Researcher: The target is the glycerol-3-phosphate responsive antiterminator from Peptostreptococcus, or possibly one domain of it: MISARKLKEKFEDNPMVVAVTNEATLGFALNSTNEIVFLLSGTISDLRVTVNKLLDKGKLVFVHIDMISGMSSSPAVVEYIGDIFDKKIGIITTKPALVKKAISENIRVIHRAFMVDSKSKNIFLDNITQNFTPDAVEIMPAMVHSVIREVRDKLPKMTIIAGGLVTDKKEIYEIINSGADAISTSSVKLLQD

The starting design is a 63-residue minibinder: MEELIREARRSPSPWVRWFVRSALEAIAEDRRDGDNPDELRFYERALRGYLRRWRERRARRAR

A model of the two together, with the target as the first chain:
Amino acid sequence: MISARKLKEKFEDNPMVVAVTNEATLGFALNSTNEIVFLLSGTISDLRVTVNKLLDKGKLVFVHIDMISGMSSSPAVVEYIGDIFDKKIGIITTKPALVKKAISENIRVIHRAFMVDSKSKNIFLDNITQNFTPDAVEIMPAMVHSVIREVRDKLPKMTIIAGGLVTDKKEIYEIINSGADAISTSSVKLLQD
Amino acid sequence: MEELIREARRSPSPWVRWFVRSALEAIAEDRRDGDNPDELRFYERALRGYLRRWRERRARRAR
Repeated sequence: MISARKLKEKFEDNPMVVAVTNEATLGFALNSTNEIVFLLSGTISDLRVTVNKLLDKGKLVFVHIDMISGMSSSPAVVEYIGDIFDKKIGIITTKPALVKKAISENIRVIHRAFMVDSKSKNIFLDNITQNFTPDAVEIMPAMVHSVIREVRDKLPKMTIIAGGLVTDKKEIYEIINSGADAISTSSVKLLQD
Repeated sequence: MEELIREARRSPSPWVRWFVRSALEAIAEDRRDGDNPDELRFYERALRGYLRRWRERRARRAR
């Protein structure tokens, strides 16, 4: 299992993360030089095959367990994922209980949060400053620069990934300069940049 | 700042090299055209901010 320190360095050195949302983006991830992959789709029946293909290509893989069809929201899913992959992959989840479970099981975890209003922002900030410390956070959508900046100010060492709605190069500069370490995108055009 | 740019252009990371090169090209293009001073200041600020954080990353890893 990759260390938390090494994980932060991986994101800093590999800031363009492939978000796999369908077969086309999976094909891109398998054949690209991008080292880090977020698996955001699939079912429990194809998960092992898909993850093993990515691992065989040397990818650092995180699975968004909330989005895998057929998986429950129980903390037991975290144990299951850790067991079947020998903790060689990390997980992504929006759910604080699953973040806490992953930390307790020594599984790398990214806490994903949607910034839909000031309440969701405040809950998110309270959690990551007072309740748990995930290995990284993913802030959605990527263009909420003020939230990225606030997380960076409050948690200087936190790995920050910005995701969603990134459409051009200027946005990449804005996101990175707000304090993000990496960007997750399913846009093959931006990833080929 | 110019020394830091030179170091970053020689970085083993293709993303560091890409970011610096892309920003410098945008700055040079805007200077030649002279028609968008707010855009020029954007890329100059972007490059400076990025290089400061890149320097901080390197210092942290050296400790």

Where do they meet?

Modeller: The binder's second and third helices lie against a target helix bearing Lys170, Tyr173, Ile176 and Asn177. Binder Trp15 reaches target Pro15 and Met16, while arginines near the binder's end face the acidic target residues Glu9, Glu12 and Asp13. All structures and outcomes here are computed, not measured, with each change judged by how a structure prediction rates the interface.

Researcher: What does W15F+G49N do?

Modeller: The pair is predicted to bind more tightly, and becomes the best design so far. Binder Phe15 keeps tryptophan's contacts with target Pro15 and Met16 and adds Ile172. In the third helix, Asn49 hydrogen-bonds to target Asn177, which glycine only grazed. Binder Trp18 trades target Asp193 for Ile172, and binder Phe19 gains Ile176 and a backbone hydrogen bond with Tyr173. Better nonpolar packing and the new hydrogen bonds could both contribute.

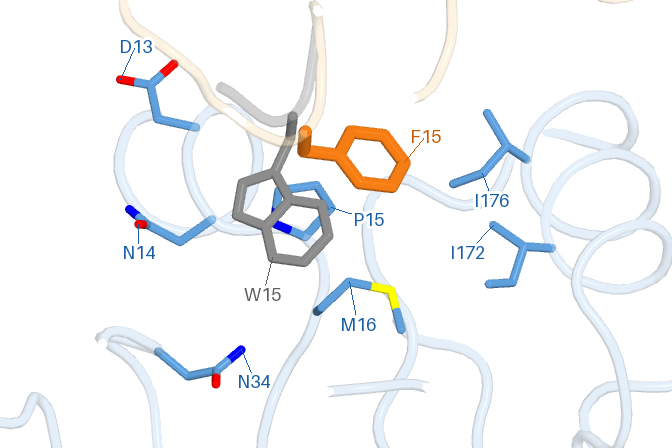
W15F, with the old side chain gray, the new one orange and target residues blue, including Pro15, Met16 and Ile172. The close-ups each come from a single predicted structure, whose polar contacts are dashed; the text follows the consensus of the predictions, so the two can differ.

Researcher: And R45E on top of that?

Modeller: It is predicted to bind better, so Glu45 is carried forward. Arginine and glutamate alike only brush target Asn177 from the third helix, so the contacts don't explain the gain. Reducing the positive charge of an arginine-rich helix is one possible reason.

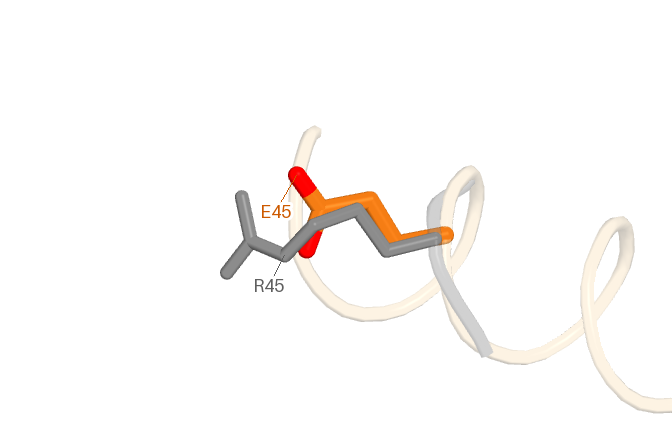
R45E, with no target residue near enough to be drawn.

Researcher: What about F15W+A23V?

Modeller: Predicted binding is weaker, and neither change is kept. Binder Trp15 loses target Ile172. Val23, in the second helix, still touches target Tyr173 but lacks alanine's backbone hydrogen bond to it. A backbone bond with that tyrosine also disappears at binder Phe19 and appears at Ser22, and binder Tyr50 leaves target Ile176. The extra bulk at either position may disturb the fit.

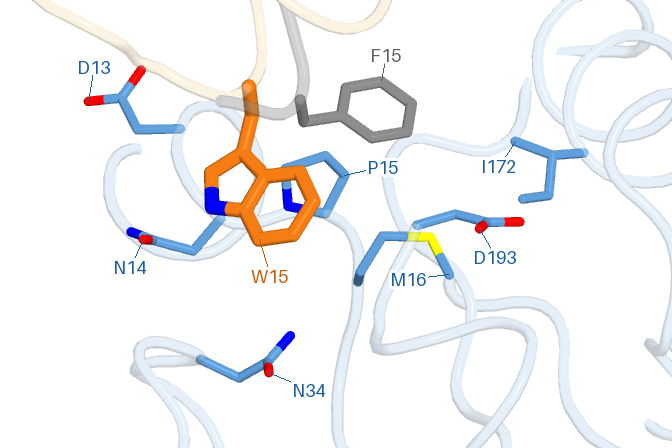
F15W beside target Pro15, Met16 and Ile172.

Researcher: How does F15I+E45Q fare?

Modeller: It is predicted to bind far worse, with no reliable placement on the target. Isoleucine replaces the flat ring that lay against target Pro15, Met16 and Ile172, and glutamine removes the charge at binder position 45. A branched side chain may fit that patch poorly, but the two effects can't be separated.

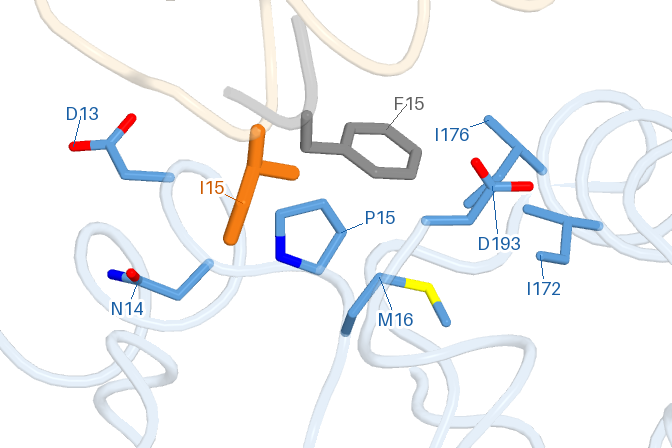
F15I near target Pro15, Met16, Ile172 and Ile176.

Researcher: And E45K+R57Y?

Modeller: That variant is predicted to bind more weakly. Binder Lys45 stays at the fringe of target Asn177. Further along, Tyr57 still lies against target Glu12, but exchanges arginine's hydrogen bond to that backbone for one to Asp181. New contacts from binder Ser13 and Phe15 don't make up the difference. Restoring positive charge at 45 may hurt, in keeping with R45E, though losing Arg57 could too.

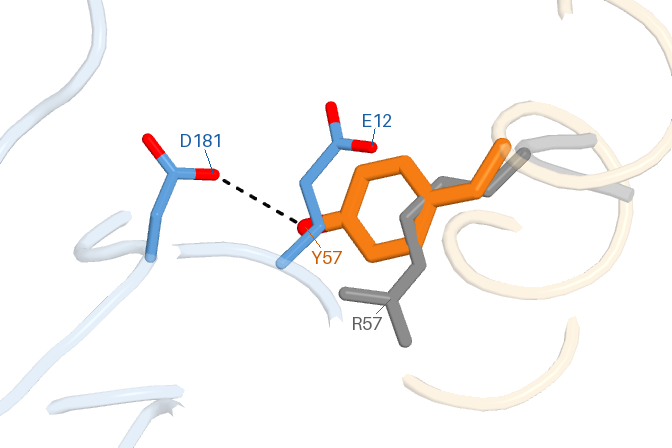
R57Y with target Glu12 and Asp181.

Researcher: What happens with F15M+Y43V?

Modeller: Predicted binding is much weaker, and the binder's position becomes uncertain. Both changes remove aromatic rings: binder Phe15 from the Pro15 patch of the target, and Tyr43, in the third helix, from target Tyr173. Flexible methionine and short valine may be poor substitutes for those broad surfaces.

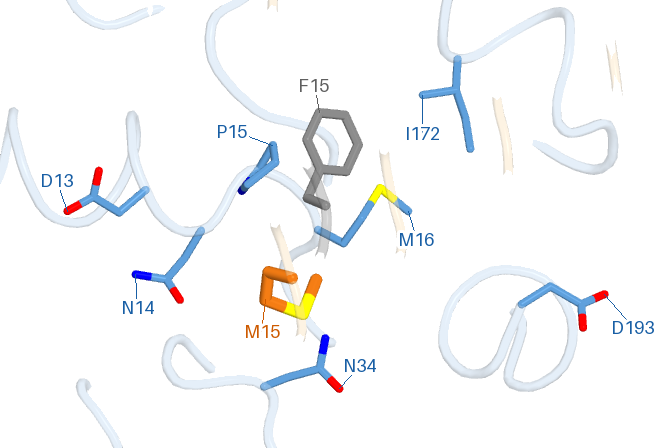
F15M near target Pro15, Met16 and Ile172.

Researcher: How about S22A+R61K?

Modeller: This is predicted to bind far worse, with no dependable arrangement to inspect. Binder Ser22 touched target Tyr173, while Arg61 lay against Glu9 and formed salt bridges with Glu12 and Asp13. Lysine keeps the charge but may bridge neighbouring acids less well than arginine's forked tip. Alanine's part is unknown.

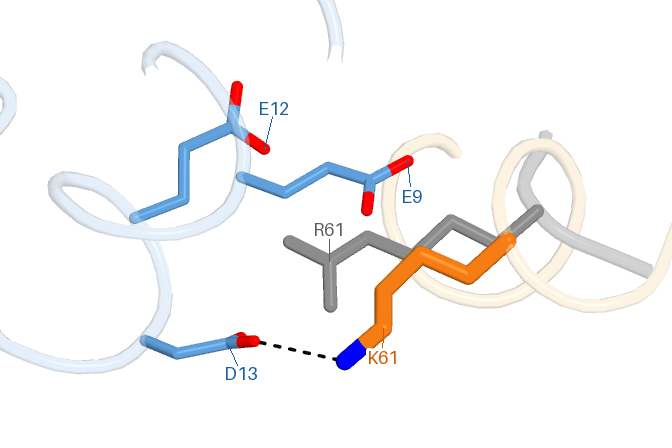
R61K facing target Glu9, Glu12 and Asp13.

Researcher: And F42Y+R53Y?

Modeller: The prediction is for much weaker binding, without a convincing complex. Binder Phe42 sat against target Lys170, Tyr173 and Glu174, where an added hydroxyl might not fit. Binder Arg53 hydrogen-bonded to the backbone of target Ile176 and Ala180 and paired with Asp181. Tyrosine cannot supply that combination of charge and hydrogen-bond donors.

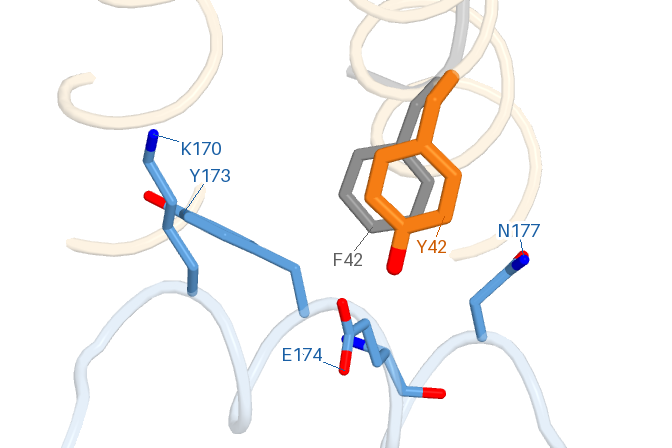
F42Y among target Lys170, Tyr173, Glu174 and Asn177.

Researcher: What does W18Y+R53D give?

Modeller: A design predicted to bind far worse, again with no trustworthy placement. Tyrosine offers less surface than binder Trp18, which spanned target Lys169, Ile172 and Tyr173. Aspartate at 53 would put a negative charge where arginine met target Asp181. Either could be responsible.

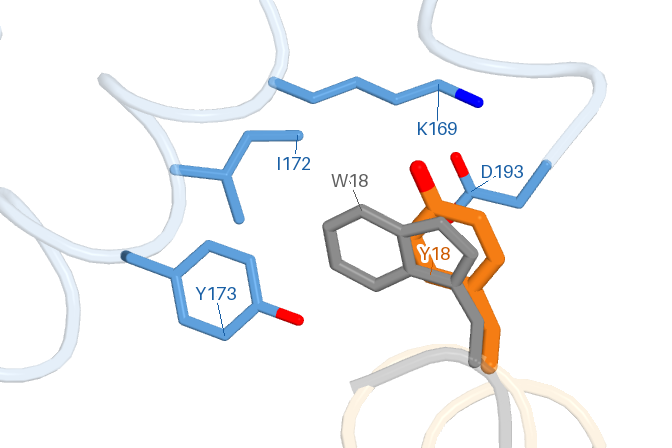
W18Y, with the variant laid onto the earlier design's pose, beside target Lys169, Ile172 and Tyr173.

Researcher: And F19R+A23S?

Modeller: It is predicted to bind much more weakly, and where it sits is unclear. Binder Phe19 covered target Tyr173 and Ile176, and Ala23 also touched Tyr173. Putting a charge and a hydroxyl into this largely nonpolar contact probably costs packing.

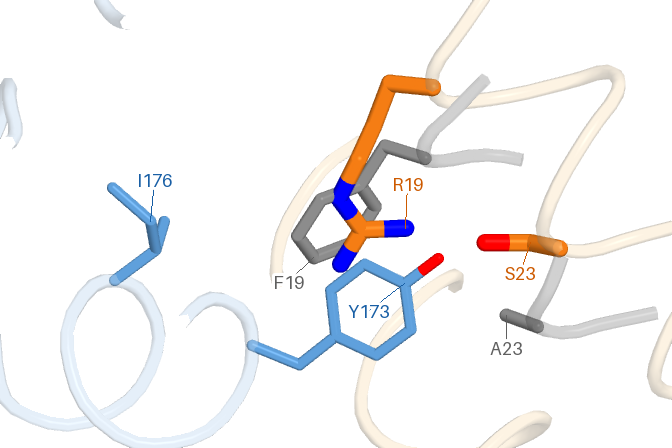
F19R and A23S next to target Tyr173 and Ile176.

Researcher: What about I27T alone?

Modeller: Predicted binding is far worse. Neither residue at this second-helix position makes a lasting contact with the target, so the interface offers no explanation. Isoleucine may help hold the binder's helices together, a job that smaller, more polar threonine would do less well.

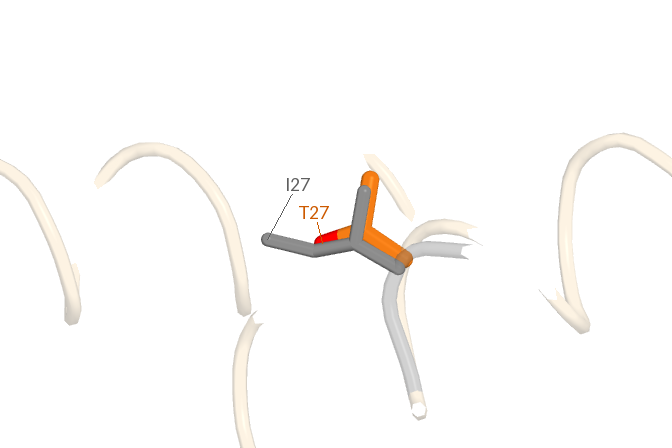
I27T, with no target residue within drawing range.

Researcher: How does Y43D+R53S do?

Modeller: It is predicted to bind much worse, and no placement is reliable. Aspartate removes the binder ring that met target Tyr173. Serine is uncharged and probably too short to replace Arg53's links to target Asp181 and the nearby backbone. Every replacement of Arg53 so far has had a companion change, so its own contribution remains an inference.

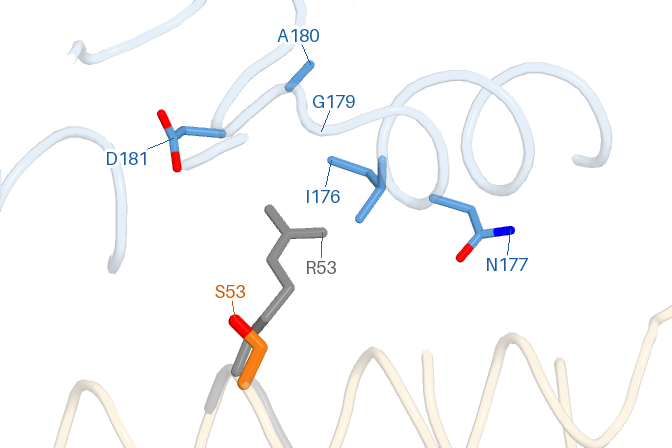
R53S, with the variant laid onto the earlier design's pose, near target Ile176, Ala180 and Asp181.

Researcher: And F42Y+Y43E?

Modeller: Much weaker binding is predicted, and the contacts shift. Binder Tyr42 leaves phenylalanine's place by target Lys170, Tyr173 and Glu174 to lie against Arg149 and hydrogen-bond with it. Glu43 holds no consistent contact. The hydrogen bonds from binder Phe19 to target Tyr173 and from Asn49 to target Asn177 also go. The new bond apparently cannot offset the lost aromatic packing.

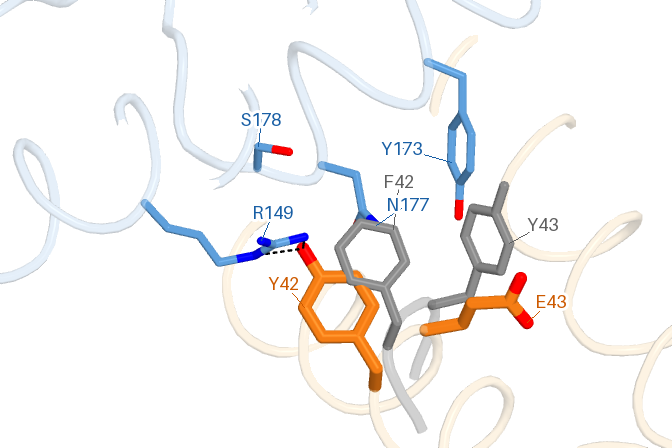
F42Y and Y43E, with the old binder laid onto the new pose, near target Arg149, Tyr173 and Asn177.

Researcher: What comes of N49H+R61F?

Modeller: The pair is predicted to bind far more weakly, leaving the complex poorly defined. Histidine may not reproduce binder Asn49's hydrogen bond to target Asn177, and phenylalanine cannot form Arg61's salt bridges with target Glu12 and Asp13.

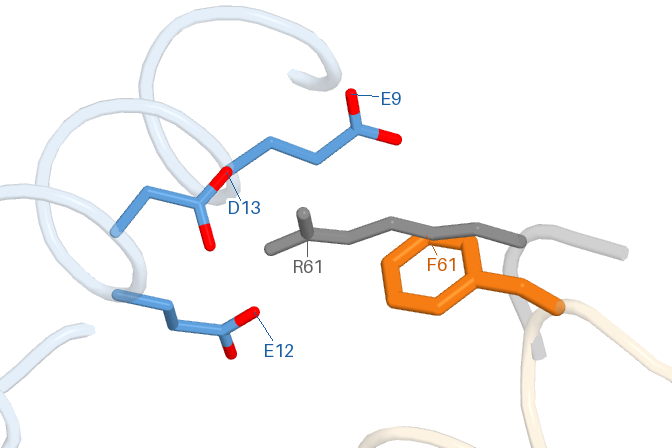
R61F beside target Glu9, Glu12 and Asp13.

Researcher: And S22G+A46V?

Modeller: This step is predicted to bind far more tightly, and gives the new best design so far. In the third helix, Val46 keeps alanine's contact with target Asn177 and also reaches Tyr173. In the second, Gly22 only skims that tyrosine, where serine pressed against it, and Ala23 loses its packing there while keeping its backbone hydrogen bond. Making room on one side of the ring and filling space on the other may seat it better, though neither change appears alone.

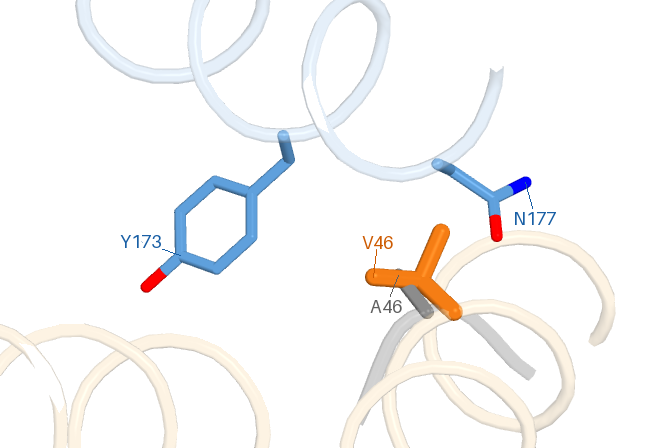
A46V with target Tyr173 and Asn177.

Researcher: What does Y43W+R63Q do to that design?

Modeller: Predicted binding is about the same, so the pair isn't adopted. Binder Trp43 keeps tyrosine's contact with target Tyr173 and adds Lys170, but binder Phe42 and Ala23 lose their links to Tyr173. These gains and losses may cancel. Position 63, at the binder's tip, has no regular target contact with either residue.

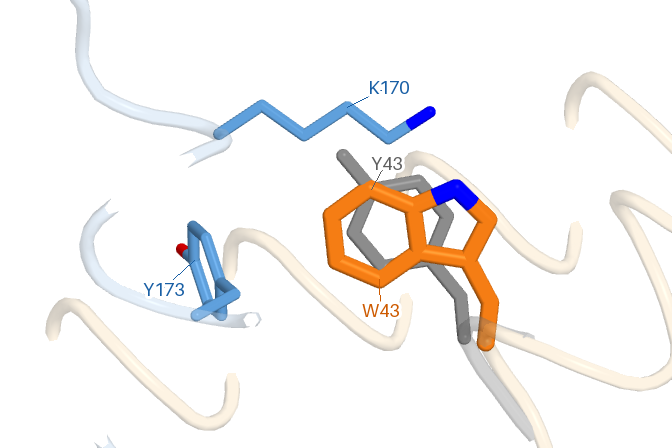
Y43W against target Lys170 and Tyr173.

Researcher: And Y43I?

Modeller: It is predicted to bind far worse. Binder Ile43 fails to keep tyrosine's contact with target Tyr173, and neighbouring Phe42 loses both Lys170 and Tyr173. This change stands alone, so it implicates position 43 directly. Together with the valine, aspartate, glutamate and tryptophan variants, it suggests that a large aromatic side chain is needed there, perhaps partly to support Phe42.

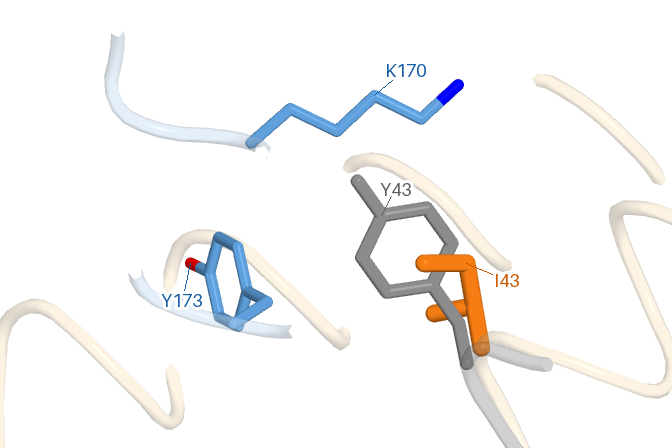
Y43I near target Lys170 and Tyr173.

Researcher: Which design comes out best overall?

Modeller: The one carrying W15F+S22G+R45E+A46V+G49N, which has a confidently modelled interface and is predicted to bind far better than the start. Its sequence is: MEELIREARRSPSPFVRWFVRGALEAIAEDRRDGDNPDELRFYEEVLRNYLRRWRERRARRAR

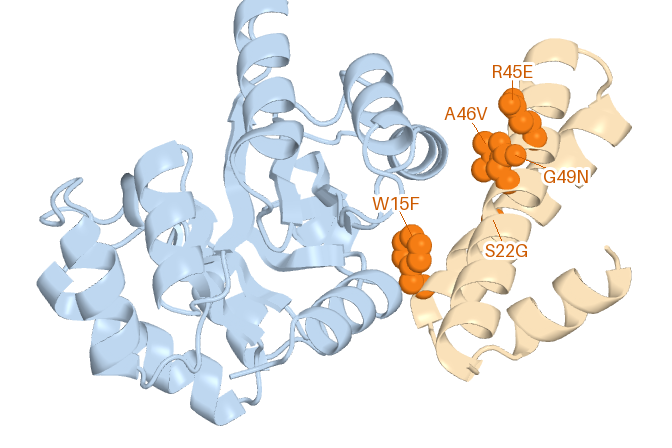
The whole final complex, with the target pale blue, the binder pale orange and side chains that differ from the start as orange spheres.

Researcher: So what does this target want from a binder?

Modeller: The predictions favor a close, largely aromatic enclosure around target Tyr173, built from binder Trp18, Phe19, Phe42 and Tyr43, with tryptophan apparently tolerated at 43. They favor valine at 46 together with glycine at 22, beside a small Ala23. Binder Phe15 extends the nonpolar surface to target Pro15, Met16 and Ile172, while Phe19 and Tyr50 cover Ile176.

Around that core, they favor matched polar groups. Binder Asn49 meets target Asn177, Glu39 pairs with Lys170, and Arg53 engages Asp181 and the adjacent backbone. Binder Arg57, Arg60 and Arg61 face the target's acidic patch around Glu12. Glu39, Tyr50 and Arg60 are never varied, so their roles rest on contacts alone.

The clearest evidence, from single changes, favors glutamate over arginine at 45 and argues against isoleucine at 43 or threonine at 27, so positions with little target contact deserve care too. Less certainly, since the changes come in pairs, the predictions disfavor nonaromatic residues at 15, a charge at 19, tyrosine at 42, and replacing the arginines at 53, 57 and 61.